# Nanobody mutations against a Thermoprotei metallo-beta-lactamase domain protein

The target was a metallo-beta-lactamase domain-containing protein from Thermoprotei. Its binding site combined an exposed strand edge, hydrophobic side chains and neighbouring acidic loops.

Target sequence: MKIVKFVLSPLHTNCYVIYSNVEAMAIDPGWPQGVEAIVKFLDDLGLKLKFVVATHGHFDHVLGVAKLKELTDFTFLTHVADLPLIKEAHVLARKLFNVSTSEVPEPDSYVVEGSELSLAGVKLKVLETPGHTMGSITLVGEDVAFTGDTLFKGTIGRVDFPHSSSKAMVESLRKLANLPKNTTLYPGHGEHTRLDEELLRNYYLRKALKKL

Starting nanobody (VHH, 126 residues): QVQLVESGGGLVQAGDSLRLSCAASGRTFSKYDMGWFRQALGKEREFVAVINRNGGVTYYTDSVKGRFTISRDNAKNTVYLQMNSLKPEDTAVYYCARNRNKRGIKPDREEEYKYWGQGTQVTVSS

In silico complex, binder last:
């Protein structure tokens, strides 16, 4: 399994492209500008885009989906609890950044805790990790996890929105802490990191787990 | 308008394997998620497994994980359930079902499914 990062959106959202053999998926294509480079990358390598997964429904993780659907075919996946956020994403982008974007298409299918995604025999497992949003998910591979805006290098996701839950975040962080310690974390923003480093040095993670 | 016909059931011993098939009629098979449910005698029908329309996303009830595999062949309008390491607790009538919508929201709820087969009996003796 190979992982490539494209940084999109005014908020510097990490869009990950994952591929194995001739199949690929994209995670959080957050902005319409930049998705043409993703399609060129896929075409240059002869990769078929099978899935697009949103880790959660905030606008900077989903606004590239409509443009990407214009350019190529794929199955759009997310958790249903974030559908209201997805439906409002273009409105919020206009309000906050004064940009006009297309509406985000409805997801083609929904994922839940324990859903498995297959790319040419490589499997990713869905964990429900609510807190930042109630539909937040983490995609877990063998030695990797795509944590969206739940767990970052050096911090955790905000939980001060009306649609957030600090209680759910604590339980979700405990779930992530149970992953293998050598797991590489690919967050929705910033640099990748390792779970063992975050368990040791991430003040906010340690506080949430009551390990301070 | 959609007919689903299960086959491949039978009597087997604990530890054996069995493969169920569900043949679907209609032109829209490849556009819908497909599920397997089962009903043991005297119990409510319970969710077993689901596969999304293109075969890449699967979900299983906990008691069958690692033993059962759902798959589909859209060219043949068929969904399969490979059942390995069968236990007496797997004894049930197995039903194939098609989601009422093109997208399943809660795949383990039978209310999400509009079309059902008549079922095939699987009996696992100890």
């Amino acid at each position: 399994m190979k992982i490539v990062k494209f940084v999109l959106s005014p908020l510097h959202t990490n869009c990950y492209v994952i591929y194995s053999n001739v199949e690929a998926m994209a995670i959080d294509p957050g902005w319409p500008q930049g998705v043409e480079a993703i399609v060129k990358f896929l075409d240059d390598l002869g990769l078929k885009l099978k899935f697009v997964v949103a880790t959660h429904g905030h606008f900077d993780h989903v606004l590239g989906v409509a443009k990407l659907k214009e350019l190529t075919d794929f199955t759009f996946l997310t958790h249903v609890a974030d559908l209201p956020l997805i439906k409002e994403a273009h409105v919020l982008a206009r309000k906050l950044f004064n940009v006009s974007t297309s509406e985000v298409p409805e997801p083609d299918s929904y994922v839940v805790e324990g859903s498995e995604l297959s790319l040419a025999g490589v499997k990713l497992k869905v964990l429900e990790t609510p807190g930042h949003t109630m539909g937040s998910i983490t995609l877990v591979g063998e030695d990797v996890a795509f944590t969206g805006d739940t767990l970052f290098k050096g911090t955790i996701g905000r939980v001060d929105f009306p649609h957030s839950s600090s209680k759910a975040m604590v339980e979700s962080l405990r779930k992530l802490a149970n992953l293998p310690k050598n797991t590489t974390l690919y967050p929705g923003h910033g640099e990748h990191t390792r779970l063992d480093e975050e368990l040791l040095r991430n003040y906010y993670l340690r506080k949430a787990l009551k390990k301070l | 308008q959609v007919q689903l016909v299960e086959s491949g059931g039978g009597l087997v011993q604990a530890g054996d394997s069995l493969r169920l098939s569900c043949a679907a009629s209609g032109r829209t098979f490849s556009k819908y998620d497909m599920g397997w449910f089962r009903q043991a005698l005297g119990k409510e029908r319970e969710f077993v497994a689901v596969i999304n329309r293109n075969g890449g996303v699967t979900y299983y009830t906990d008691s069958v994980k690692g033993r059962f595999t759902i798959s589909r062949d859209n060219a043949k309008n068929t969904v399969y359930l490979q059942m390995n390491s069968l236990k007496p607790e797997d004894t049930a009538v197995y039903y194939c079902a098609r989601n009422r919508n093109k997208r399943g929201i809660k795949p383990d709820r039978e209310e999400e499914y509009k079309y059902w087969g008549q079922g095939t009996q699987v009996t696992v003796s100890s």

All structures and binding outcomes here were computed by a structure prediction model, and none was measured in an experiment. Numbering is sequential along each chain and follows no antibody scheme.

Initially, the binder's CDR2 lay along the strand edge, with G56 and T58 forming backbone hydrogen bonds to target S118 and E116. CDR3 reached target V80 and the stretch from E106 to V112. Each round mutated the best design so far, called the parent.

## Round 1: G56Y, V57H, Y59K, G104Y

Binder G56 paired with the backbone of target S118, V57 rested on target L77 and L117, Y59 covered target G114 and S115, and G104 grazed target Y110. Replacing all four was predicted to weaken binding. The variant had no reliable pose, and no single mutation could be blamed.

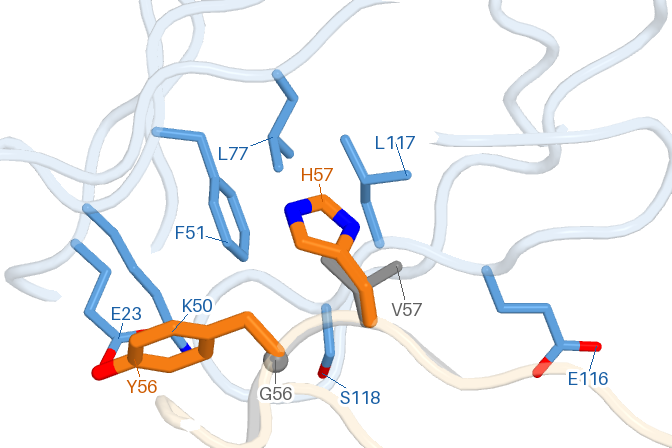
V57H and G56Y overlaid on the parent's pose near target F51, L77, L117 and S118, with old side chains gray, new ones orange and target residues blue. Dashes in these pictures mark polar contacts in a single prediction; the discussion ignores those that don't recur across predictions.

## Round 2: R103L

Binder R103 in CDR3 formed a salt bridge with target E106, hydrogen-bonded to the target's P107 backbone and lay against D108, S109 and Y110. Leucine left predicted binding about the same and was not kept. It only brushed target S109 and Y110, while binder Y59 lost target S115 and binder P107 lost target V112. The arginine apparently mattered less than its contacts suggested.

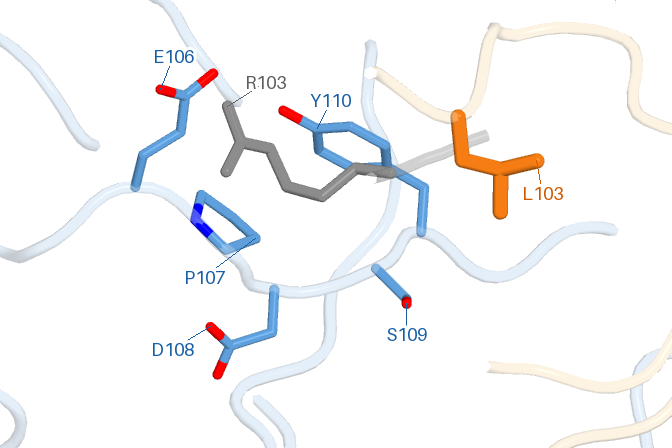
R103L beside target E106, P107, D108, S109 and Y110.

## Round 3: I105L

Binder I105 in CDR3 sat against target V80. Moving its side-chain branch outward, as leucine does, brought a predicted loss. The variant could not be placed with confidence. Since size and hydrophobicity hardly changed, shape probably mattered.

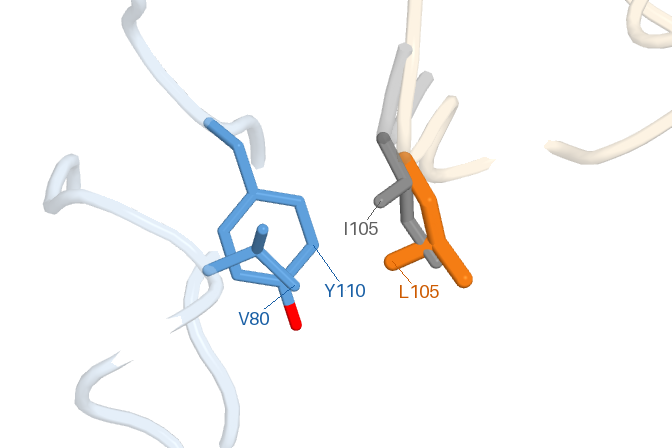
I105L beside target V80 and Y110.

## Round 4: R53Y, V57P, R103Y, I105M

Binder R53 and R103 formed salt bridges with target D108 and E106, while V57 touched target L77 and L117, and I105 met target V80. The combination was a predicted loss, with no dependable pose. Removing both charges or forcing proline into the paired strand could have hurt, but neither was tested alone.

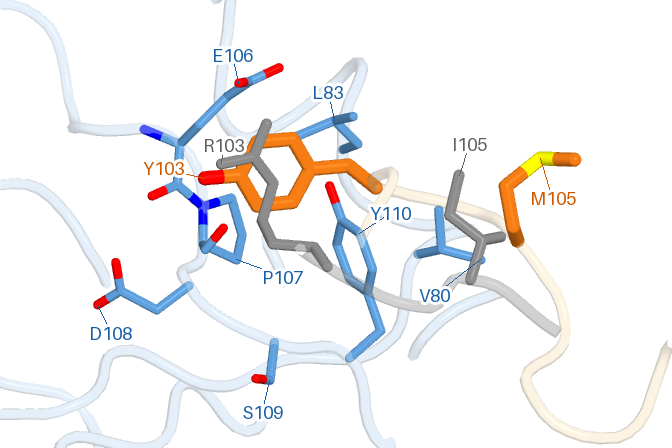
R103Y and I105M overlaid on the parent's pose near target V80, E106 and Y110.

## Round 5: Y59T

The ring of binder Y59 in CDR2 lay over target G114 and S115. Threonine was predicted to weaken binding and left the pose uncertain. A short, polar side chain may have covered this stretch poorly.

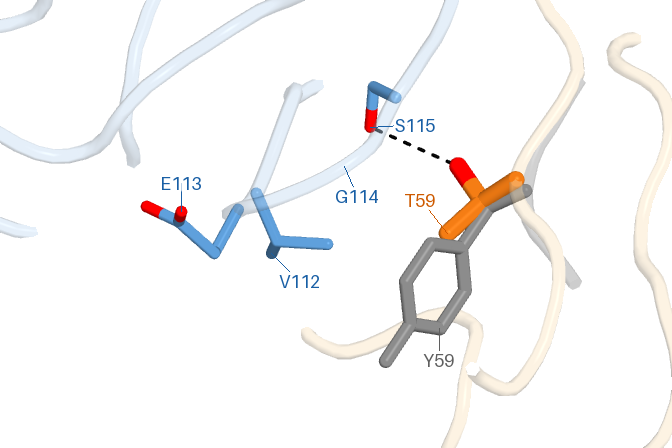
Y59T beside target G114 and S115.

## Round 6: V57Y

Binder V57 in CDR2 nestled against target L77 and L117. A predicted loss followed its change to tyrosine. No trustworthy contacts emerged, but a large ring with a polar tip plausibly fitted the two leucines less well.

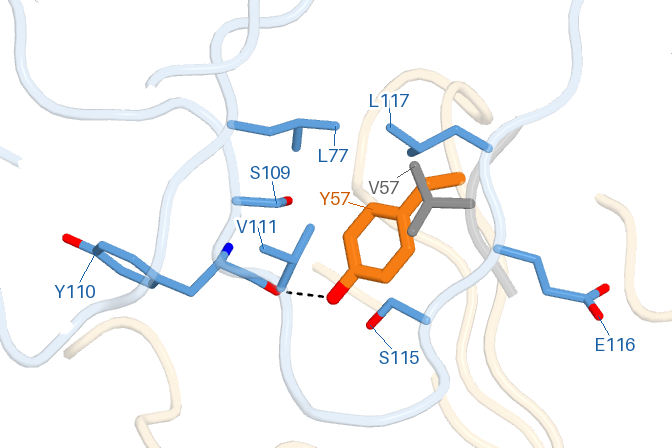
V57Y beside target L77, V111 and L117.

## Round 7: N52L, G56I, V57K, Y59F

In CDR2, N52 lightly touched target T75 and S109, G56 bonded to target S118, V57 met the two target leucines, and Y59 covered target G114 and S115. Together, the mutations were predicted to weaken binding. The pose was unresolved. Lysine's charge against a hydrophobic patch was one possible cause among several.

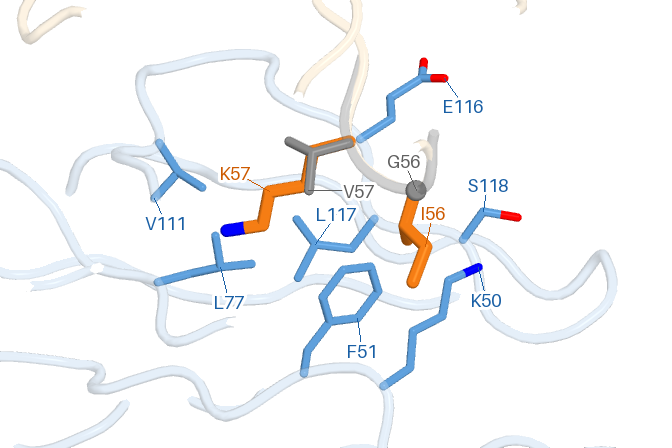
V57K and G56I overlaid on the parent's pose near target F51, L77, L117 and S118.

## Round 8: I105F

Phenylalanine replaced binder I105, the partner of target V80. The result was a predicted loss without a settled pose. As with leucine, giving up a compact, beta-branched shape may have spoiled the fit.

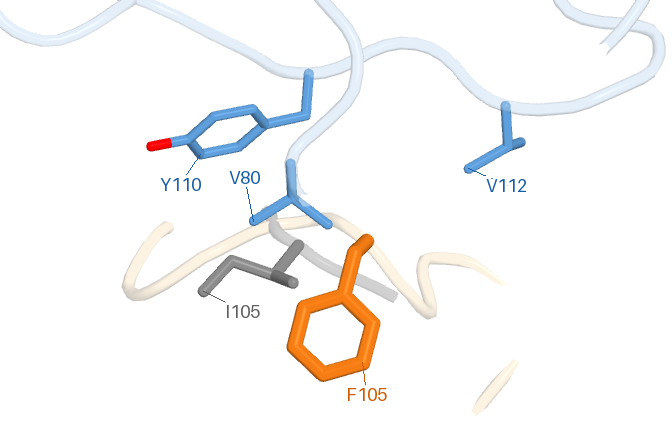
I105F beside target V80, Y110 and V112.

## Round 9: F29S, R53W, V57N, R103F

Binder F29 in CDR1 had no consistent target contact. R53 and R103 paired with target D108 and E106, and V57 lay on target L77 and L117. This set was predicted to weaken binding and yielded no reliable complex. Lost charge pairing or a polar group at position 57 might have contributed, though the effects could not be separated.

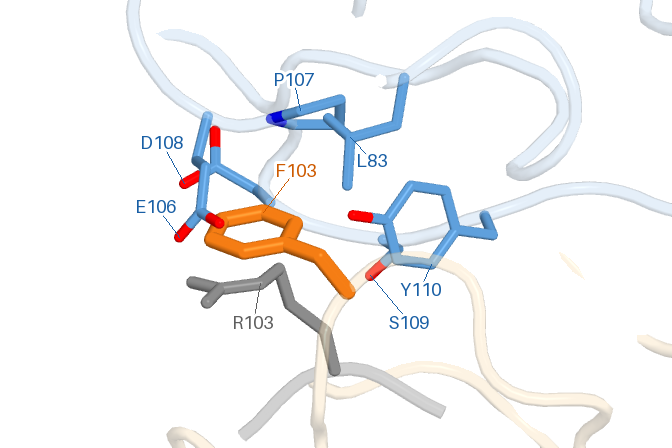
R103F overlaid on the parent's pose near target E106, D108 and Y110.

## Round 10: V57F

Binder V57, against target L77 and L117, became phenylalanine. This produced a predicted loss, and the binder's placement was uncertain. Because rings with and without a hydroxyl both fared poorly, bulk seemed a likelier problem than polarity.

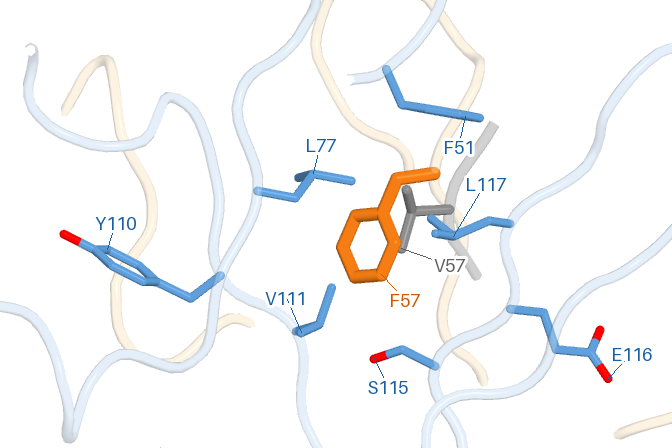
V57F beside target F51, L77, V111 and L117.

## Round 11: Y59L

The parent was still the starting design, whose Y59 covered target G114 and S115. Leucine gave a large predicted gain and was carried forward. It touched only G114, so the contacts did not explain the size of the gain. Perhaps leucine fitted more easily than tyrosine while offering hydrophobic reach that threonine lacked.

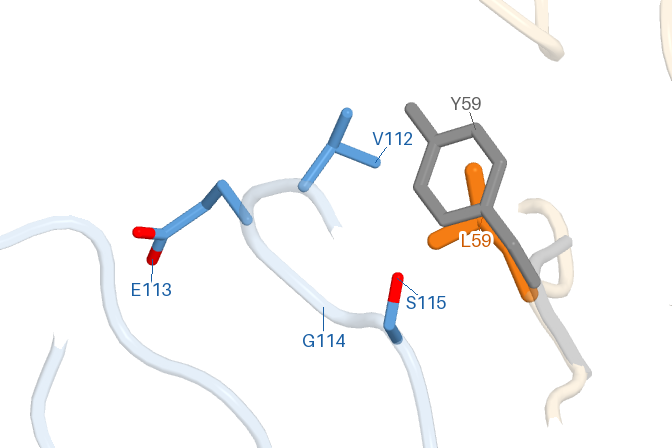
Y59L beside target V112, G114 and S115.

## Round 12: I105L

Binder I105 still rested on target V80 in the Y59L parent. On this background, leucine was again predicted to weaken binding. It contacted both V80 and Y110 of the target, so touching more residues did not ensure a better design. A preference for beta branching remained plausible.

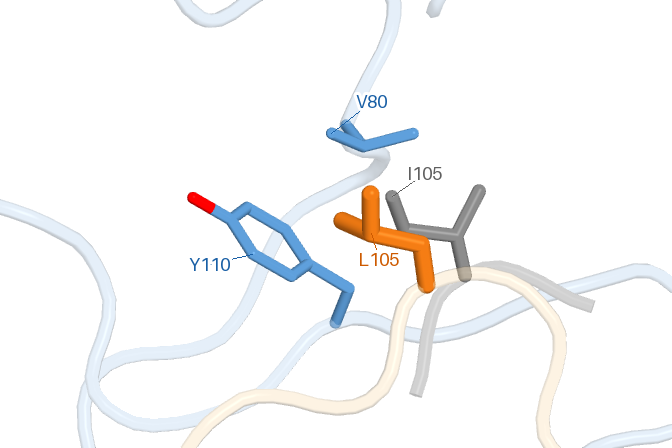
I105L near target V80 and Y110.

## Round 13: G56I, L59V, R103H, P107A

Binder G56 bonded to target S118, L59 touched target G114, R103 engaged target E106 through D108 and Y110, and binder P107 lay on target V112. The predicted loss was large, and no credible pose remained. Shortening the beneficial L59 was a reasonable suspect, although any of the other mutations could have contributed.

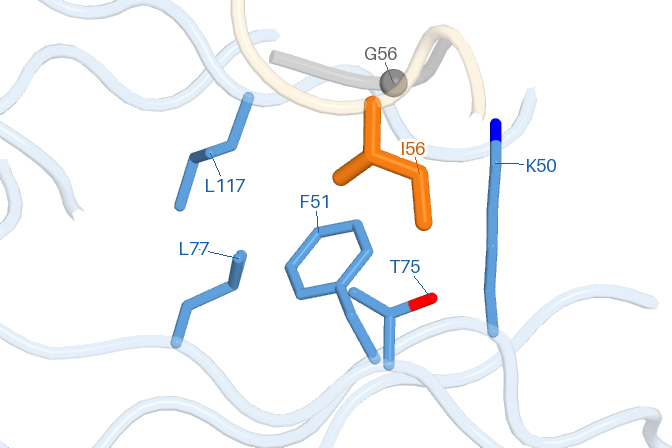
G56I beside target K50, F51 and T75.

## Round 14: N54Q

Binder N54 in CDR2, originally hydrogen-bonded to target T75, only skimmed it in this parent. Glutamine was predicted to strengthen binding and joined Y59L in the parent. It packed against T75 and hydrogen-bonded to target S109. The extra methylene probably let the amide reach a partner while adding contact along the way.

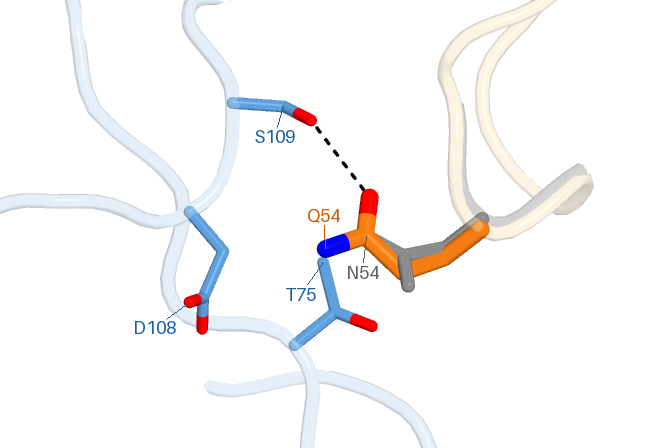
N54Q beside target T75, D108 and S109.

## Round 15: G56I, N101F, G104S, I105V

Binder G56 held its backbone bond to target S118. In CDR3, N101 had no persistent contact, G104 grazed target Y110, and I105 now touched target V80 and Y110. The set delivered a predicted gain, and all four mutations were kept.

I56 exchanged the backbone bond for packing against target K50, F51 and T75, while binder V57 gained target V111 and lost a contact with F51. Binder F101, S104 and V105 mirrored their predecessors' contacts or lack of them. New hydrophobic packing by I56 was a plausible explanation, but G56I was never tested alone and had also appeared in two losing combinations.

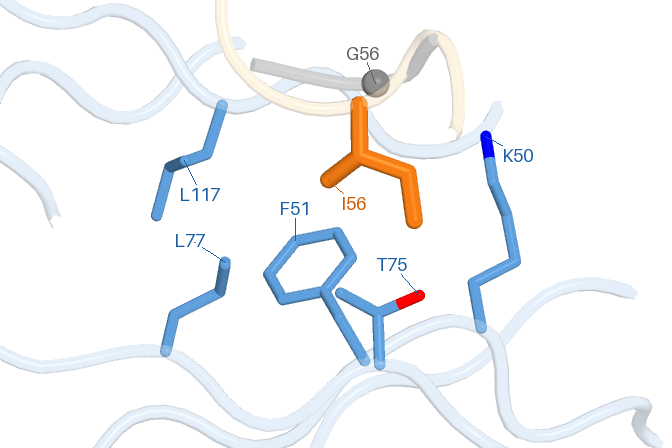
G56I near target K50, F51, T75 and L77.

## Round 16: I56M

Binder I56 lay against target K50, F51 and T75. Methionine was predicted to weaken binding, so isoleucine stayed. The same target residues remained in contact, leaving the difference unexplained, though a more flexible chain may have cost more to hold in place.

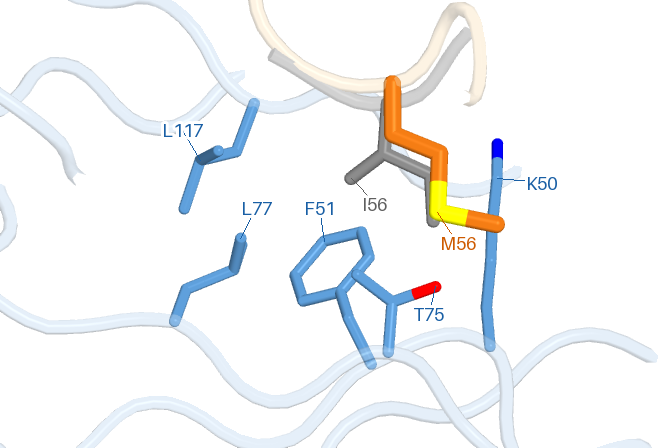
I56M beside target K50, F51 and T75.

## The design with N54Q, G56I, Y59L, N101F, G104S and I105V

The best design came from round 15. It represented a large predicted gain over the start, and its interface was modelled with confidence.

Final sequence: QVQLVESGGGLVQAGDSLRLSCAASGRTFSKYDMGWFRQALGKEREFVAVINRQGIVTLYTDSVKGRFTISRDNAKNTVYLQMNSLKPEDTAVYYCARNRFKRSVKPDREEEYKYWGQGTQVTVSS

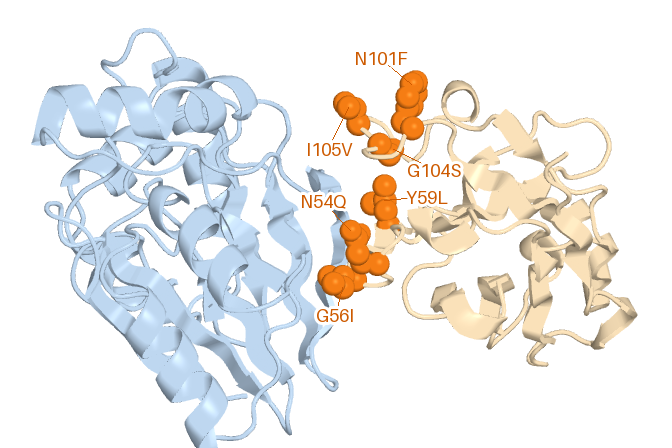
The whole final complex, with the target pale blue, the binder pale orange and side chains that differ from the start as orange spheres.

## What the predictions favored

CDR2 carried much of the modelled interface, with binder T58 paired to the backbone of target E116. The clearest preference was for leucine at binder position 59, over target G114. The predictions also favored glutamine at 54, reaching target T75 and S109, isoleucine over methionine at 56, beside target F51, and compact valine at 57, against target L77, V111 and L117.

In CDR3, the favored designs had isoleucine or valine at 105, facing target V80 and Y110, and retained proline at 107 against target V112. Binder R53 and R103 complemented target D108 and E106, although R103 tolerated leucine, and neither R53 nor binder P107 was mutated alone.

The predictions argued against aromatic rings at binder position 57, threonine at 59, and leucine or phenylalanine at 105. Every combination that replaced V57 also fared worse. Overall, they favored modestly sized aliphatic side chains on the target's hydrophobic patches, bordered by polar groups long enough to reach their partners.